Designing a minibinder against the acetolactate synthase small subunit

The target is the acetolactate synthase small subunit from Clostridiaceae, or possibly one domain of it.

Target sequence: MNRILFVEVNNQPEVLMRVVGLLRRRAFHMKSISMVETENPSLAHLMITTKEDDYNIERAMYLIEKIVDVHHVKTMEEALSEHAVTKETDLYRVM

Starting binder sequence: SKIEKVKEAAKEYGVDLSEEELKKLEELLKAFSDIINQKGNVRIVINADVEKQEISVIIKDKKGKEVKVEEKLKLDLLPLILMLKN

A model of the two together, with the target as the first chain:
């Protein structure tokens, strides 16, 4: 079953690729990667869809949180994430 | 200048840029530049489908209207696209 890693980072290519690179080096399964630029141009949100189990997800979250300029990491259900990507503006304003 | 940095980065990453792909990146750069000058009321969505090895880029205005869409960009372009939007 697919899970979503939500990662809030500085909107810089180096930080974004560092997160993706970490997951790739750890052979973390990534089905898709959605990157959403927010109304704050300094921040970006990464949504990484994966089939990894909870243990591997929690371990990845721990590693990602240590990356410089990563601000927030959490998990989401795929159905909410797909809906949120489609209606990013509405979700952002509700949150 | 950004396009030149992208061409240089493509060599570094070993990404083979076709003329068509370069033209699409130039169009994205223009779209990003036009939007940034409007004080950041823009939503940029970059979707990388790892199974299909494809990227789509959607630029929406603050009303959620799609003002630019590029689809079926190869996945290897992801770091280059990220450089363009910043």
């Amino acid at each position: 079953m697919n899970r979503i890693l939500f990662v809030e980072v500085n909107n810089q290519p180096e930080v974004l690729m560092r997160v993706v690179g970490l997951l790739r080096r750890r052979a973390f399964h990534m089905k898709s990667i959605s990157m959403v630029e927010t109304e704050n141009p300094s921040l970006a949100h990464l949504m990484i869809t994966t089939k990894e189990d909870d243990y591997n997800i929690e371990r990845a979250m721990y590693l990602i949180e240590k990356i410089v300029d990563v601000h927030h990491v959490k998990t989401m259900e795929e159905a909410l994430s797909e809906h949120a990507v489609t209606k990013e503006t509405d979700l952002y304003r509700v949150m | 200048s950004k396009i030149e940095k992208v061409k240089e980065a493509a060599k570094e990453y070993g990404v083979d840029l076709s003329e068509e792909e370069l033209k699409k990146l130039e169009e994205l750069l223009k779209a990003f530049s036009d939007i940034i000058n409007q004080k950041g009321n823009v939503r940029i969505v970059i979707n990388a489908d790892v199974e299909k090895q494809e990227i789509s880029v959607i630029i929406k205005d603050k009303k959620g209207k799609e003002v630019k869409v590029e689809e079926k960009l190869k996945l290897d372009l992801l770091p280059l696209i990220l450089m363009l939007k910043n």

Every structure and binding outcome here is a computer prediction, not a measurement.

What happens with A to R at position 31, in the binder's second helix?

Result: The candidate ranks better than the starting design and becomes the incumbent, the design on which further substitutions are made. Neither alanine nor arginine keeps a lasting contact with the target. The binder shifts its placement, but no direct contact explains the gain.

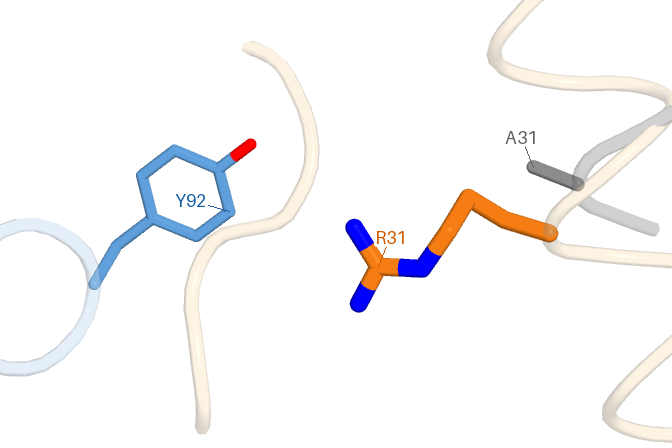
A to R at binder position 31 with target Y92, showing the old side chain in gray, the new one in orange and the target residue in blue. Only one of the repeated predictions is pictured each time, with dashes for its possible hydrogen bonds; only those that persist from model to model count as bonds in the text.

How does K to R at position 85, in the binder's third helix, fare?

Result: It ranks far worse, and lysine stays. Binder K85 hydrogen-bonds to target N11, rests against target M35 and E37, and forms a salt bridge with that glutamate. With arginine, the binder cannot be placed reliably. Both residues are positive, which suggests that lysine's shape matters and arginine's broader tip fits poorly.

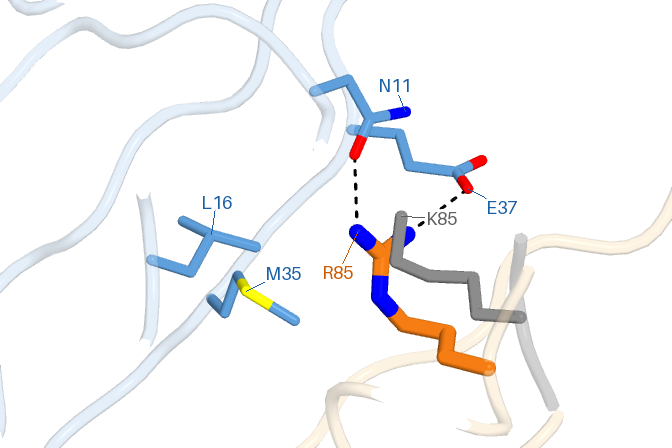
K to R at binder position 85, with target N11, L16, M35 and E37.

What about K to R at position 68, in the third strand, together with K to D at position 85?

Result: The pair ranks far worse and is dropped. No dependable complex emerges. Binder K68 has no persistent target contact, whereas aspartate at 85 puts a short, negative side chain where lysine pairs with target E37. Charge repulsion is a plausible cause, though the two substitutions are not separated.

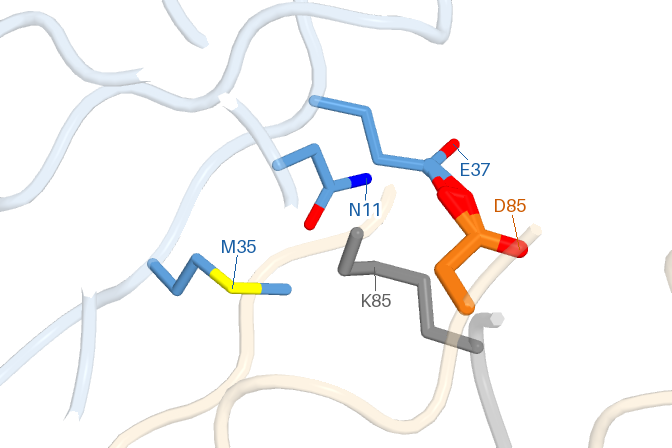
K to D at binder position 85, with target N11, M35 and E37.

What follows from I to V at position 44 and I to V at position 46, both in the binder's first strand?

Result: This candidate ranks worse, so both isoleucines remain. Binder I44 lies against target E37 and hydrogen-bonds to it through the backbone, while V44 only grazes target M35, V36 and E37. Binder V46 keeps its backbone bond to target M35 but loses the side-chain packing.

The binder also moves: its Y13 and M83 meet target M17, its L78 and L82 leave that methionine, and L82 parts from target P13. Valine is one carbon smaller and may lack the reach needed at one or both positions.

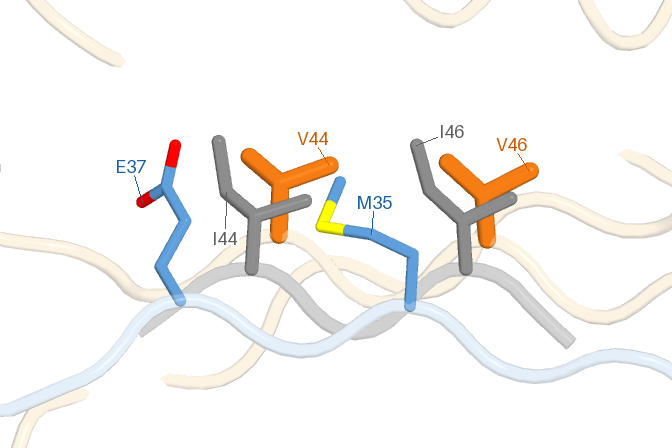
I to V at binder positions 44 and 46, with target M35 and E37.

How does the design respond to K to R at position 68 plus P to K at position 79, in the third helix?

Result: It ranks far worse, leaving the incumbent in place. Binder P79 sets its compact, nonpolar ring against target M17, and the candidate has no trustworthy bound arrangement. A long, charged lysine probably suits that methionine poorly, although the substitution at 68 could contribute.

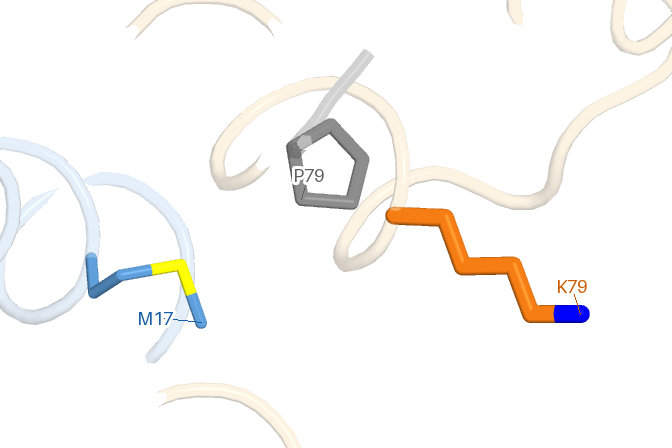
P to K at binder position 79, with target M17.

What if I to V at position 46 comes with its strand neighbor, N to K at position 47?

Result: The combination ranks worse and is set aside. Binder V46 again keeps the backbone bond to target M35 without the packing. Binder N47 hydrogen-bonds to target S34, whereas K47 merely brushes target I33 and S34. As the binder shifts, its Y13 gains target M17, its L78 loses that residue, and its L82 loses target P13. Either substitution could be loosening the fit between the strands.

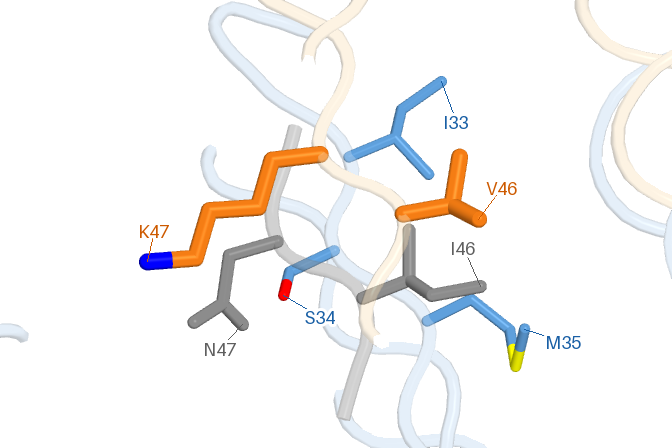
I to V at binder position 46 and N to K at position 47, with target I33, S34 and M35.

Where do I to P at position 44 and D to K at position 49, both in the first strand, leave the design?

Result: It ranks far worse, and neither is kept. The prediction settles on no reliable complex. Binder D49 only skims target K31 and S32, but binder I44 pairs its backbone with target E37. Proline lacks a backbone amide hydrogen and tends to distort strands, making it the likelier culprit, though the charge reversal is not tested alone.

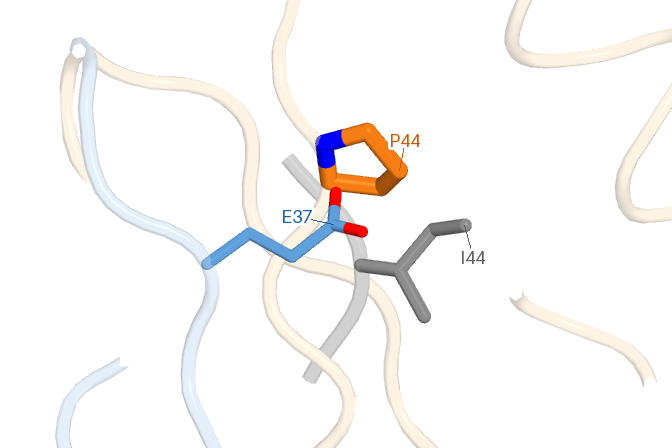
I to P at binder position 44, overlaid on the incumbent's placement, with target E37.

What does N to I at position 86, the binder's C-terminal residue, do?

Result: The candidate ranks worse, so asparagine stays. Binder N86 sits against target P13, while isoleucine finds no regular partner. The binder shifts, separating its V50 from target I33, its L78 from target M17 and its L82 from target P13. A more hydrophobic side chain apparently does not ensure better packing at this chain end.

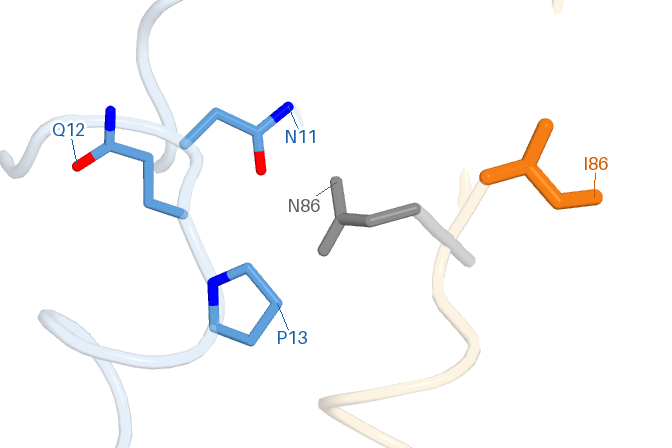
N to I at binder position 86, with target N11, Q12 and P13.

And R to M at position 43, in the first strand, with N to Q at position 86?

Result: The ranking is about the same, and the incumbent holds. Binder R43 leans on target T38 and forms a salt bridge with target E39, while M43 has only glancing contact with target V36 and E37. Binder Q86 keeps target P13 and adds a hydrogen bond to the backbone of target N11. A loss and a gain may cancel, or both may matter little.

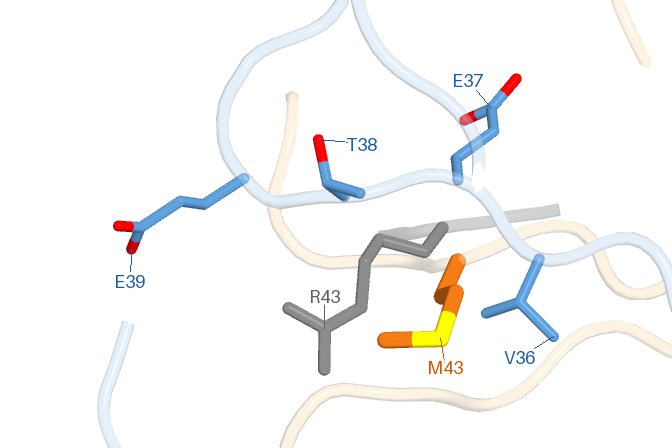
R to M at binder position 43, with target V36, E37, T38 and E39.

What comes of V to P at position 50, in a loop, and L to G at position 84, in the third helix?

Result: Together they rank far worse and are discarded. Binder V50 nestles against target M30, K31 and I33 and shares a backbone hydrogen bond with K31, while binder L84 has no sustained target contact. The candidate cannot be positioned with confidence. Proline may disrupt the backbone pairing, glycine may destabilize the helix, or both.

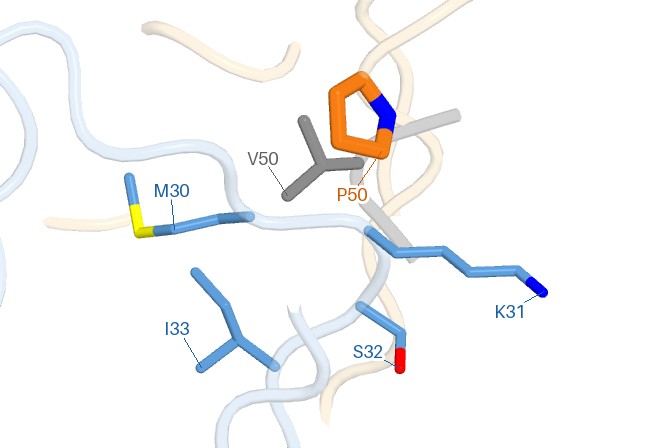
V to P at binder position 50, with target M30, K31, S32 and I33.

How about L to P at position 78, in the third helix?

Result: This ranks far worse, and leucine is retained. Binder L78 rests on target M17, but with proline no credible bound structure appears. The substitution removes a large hydrophobic side chain and probably also disturbs the helix that presents binder P79, L82 and K85.

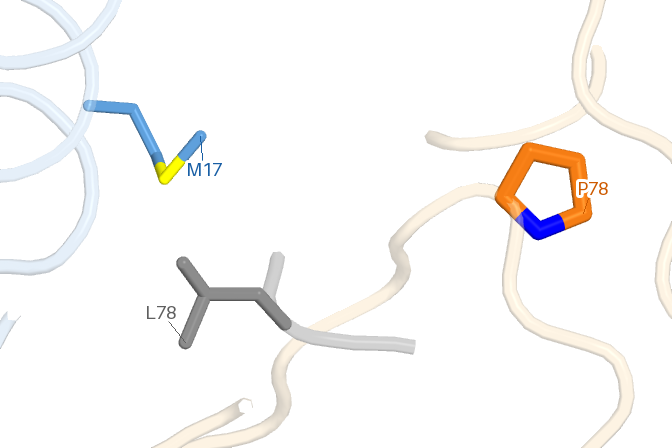
L to P at binder position 78, overlaid on the incumbent's placement, with target M17.

What is the effect of R to Q at position 31, in the second helix, with V to P at position 67, in the third strand?

Result: The candidate ranks far worse, so binder R31 and V67 remain. Neither holds a lasting target contact, yet the complex becomes uncertain when they are replaced. The contacts do not explain this. Proline might damage the binder's own sheet, and glutamine might undo the earlier gain at 31.

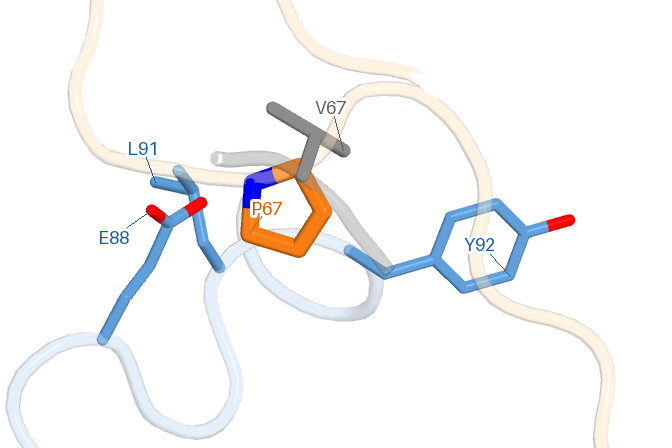
V to P at binder position 67, overlaid on the incumbent's placement, with target E88, L91 and Y92.

How does A to S at position 48, in the first strand, compare?

Result: It ranks far worse, and alanine stays. Binder A48 pairs its backbone with target I33. Serine adds just a hydroxyl, yet leaves no dependable placement. Since serine can make the same backbone bond, the site may have little room for the extra atom or no partner for a polar group.

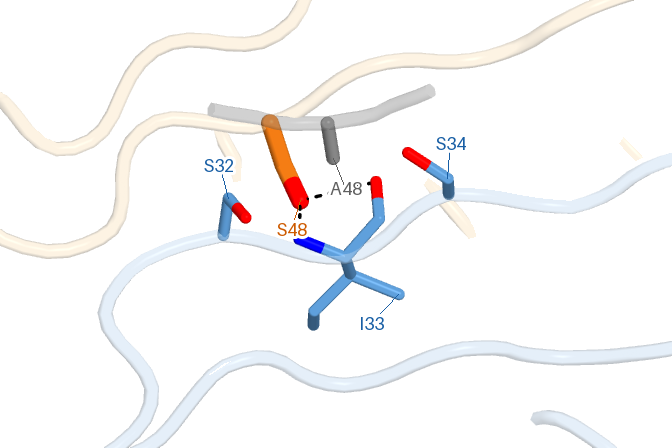
A to S at binder position 48, with target S32, I33 and S34.

What happens with E to K at position 8, in the first helix, and L to P at position 75, in the third?

Result: The pair ranks far better, and this candidate becomes the incumbent. Binder position 8 has no persistent target contact before or after. Binder L75 has none either, and P75 only grazes target I33.

The larger changes lie elsewhere as the binder resettles. Its A9 and Y13 now meet target M17, and its I44 reaches target M35. In exchange, binder V50, E51 and L78 lose their packing against target I33, K31 and M17, respectively. The gain may come from this rearrangement, but neither substitution can be credited alone.

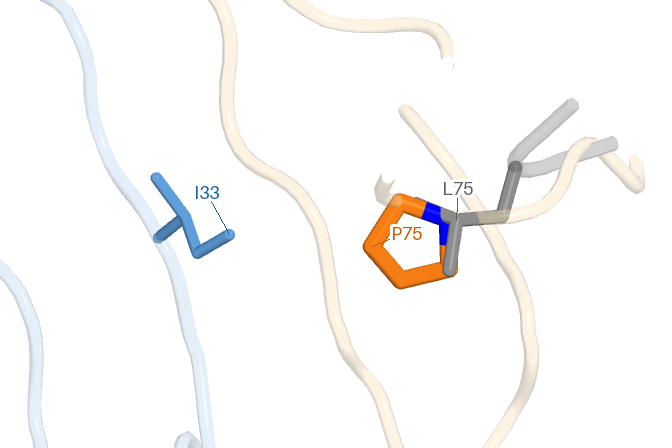
L to P at binder position 75, with target I33.

What about E to D at position 51, in a loop, with M to S at position 83, in the third helix?

Result: Against the new incumbent this ranks far worse and is dropped. Either acid at 51 only brushes target K31. Binder M83 lies against target P13, which the small, polar serine hardly reaches. Binder L82 gains target M35, but binder I44 loses that contact and a hydrogen bond to target E37. Lost packing at 83 is a reasonable suspect, though it is not isolated.

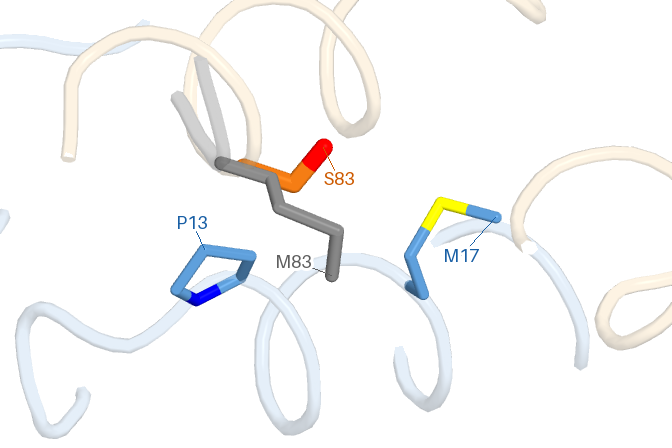
M to S at binder position 83, with target P13 and M17.

What does I to Q at position 44, in the first strand, change?

Result: The design ranks far worse, so isoleucine stays. Glutamine still touches target E37 but loses the hydrogen bonds to it and the packing against target M35. Binder L82 picks up that methionine, while binder A9, R43 and L82 lose target M17, E39 and P13, respectively. Taken with the valine and proline candidates, this suggests that the site needs isoleucine's combination of hydrophobic reach and preference for strands.

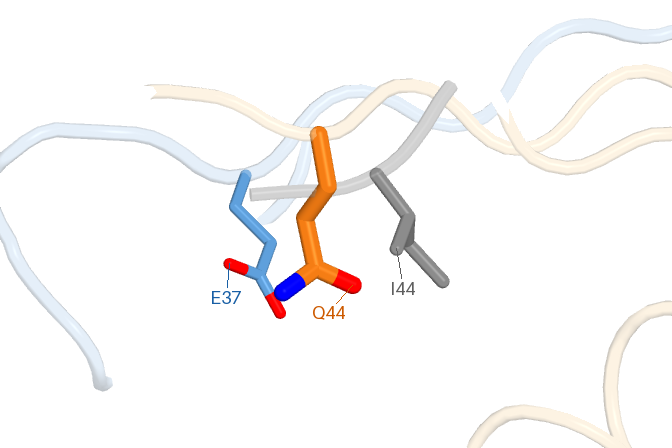
I to Q at binder position 44, with the incumbent overlaid on the candidate's placement and target E37 shown.

How does M to L at position 83, in the third helix, fare?

Result: It ranks about level with the incumbent, which is kept. Leucine rests against target P13 as methionine does, suggesting that either sizeable nonpolar side chain can serve here.

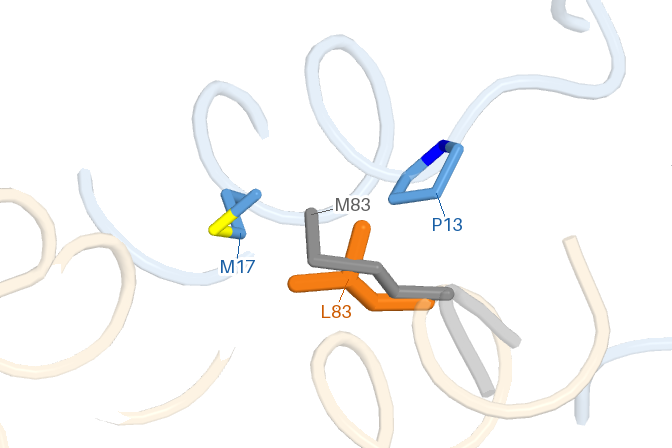
M to L at binder position 83, with target P13 and M17.

The best design overall carries E to K at position 8, A to R at position 31 and L to P at position 75. It ranks far better than the start, and its interface is predicted with confidence.

Final binder sequence: SKIEKVKKAAKEYGVDLSEEELKKLEELLKRFSDIINQKGNVRIVINADVEKQEISVIIKDKKGKEVKVEEKLKPDLLPLILMLKN

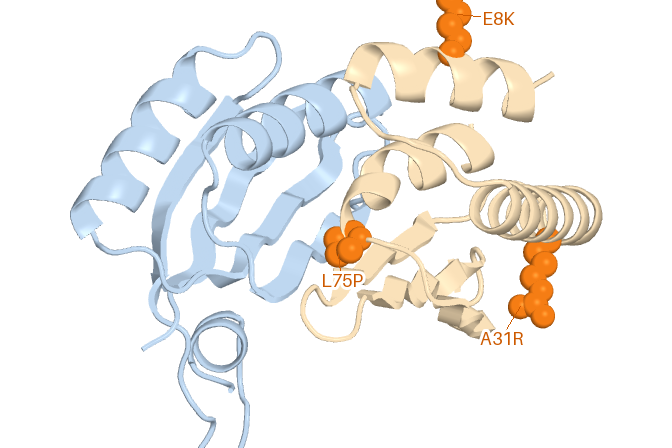
The final complex, with the target in pale blue, the binder in pale orange and the side chains that differ from the start as orange spheres.

The predictions favor a binder that lays a strand alongside target residues 31 to 37. Binder I44, I46, A48 and V50 make backbone hydrogen bonds with target E37, M35, I33 and K31, respectively. The preferred side chains are isoleucine at 44 and a small alanine at 48. Paired substitutions also point, less firmly, to isoleucine at 46, valine at 50 and an asparagine at 47 that bonds to target S34.

Beside that strand, they favor nonpolar cover for the target's hydrophobic surface. Binder A9, Y13 and P79 meet target M17, binder P79 and L82 meet target L16, and binder L78 meets target I33. Binder L82 and a methionine or leucine at 83 cover target P13. Lysine at binder position 85 supplies a salt bridge to target E37, and arginine does not stand in for it.

The predictions argue against shrinking the hydrophobic contact residues, putting polar side chains at binder positions 44 or 48, or ending the chain with isoleucine. Candidates with proline in the binder's strands or at 50 or 78 also rank poorly, although proline at 75 and 79 belongs to the best design. Binder R31 and the K8 and P75 pair are worth keeping: they make little direct contact, and may improve predicted binding by changing how the rest of the binder sits.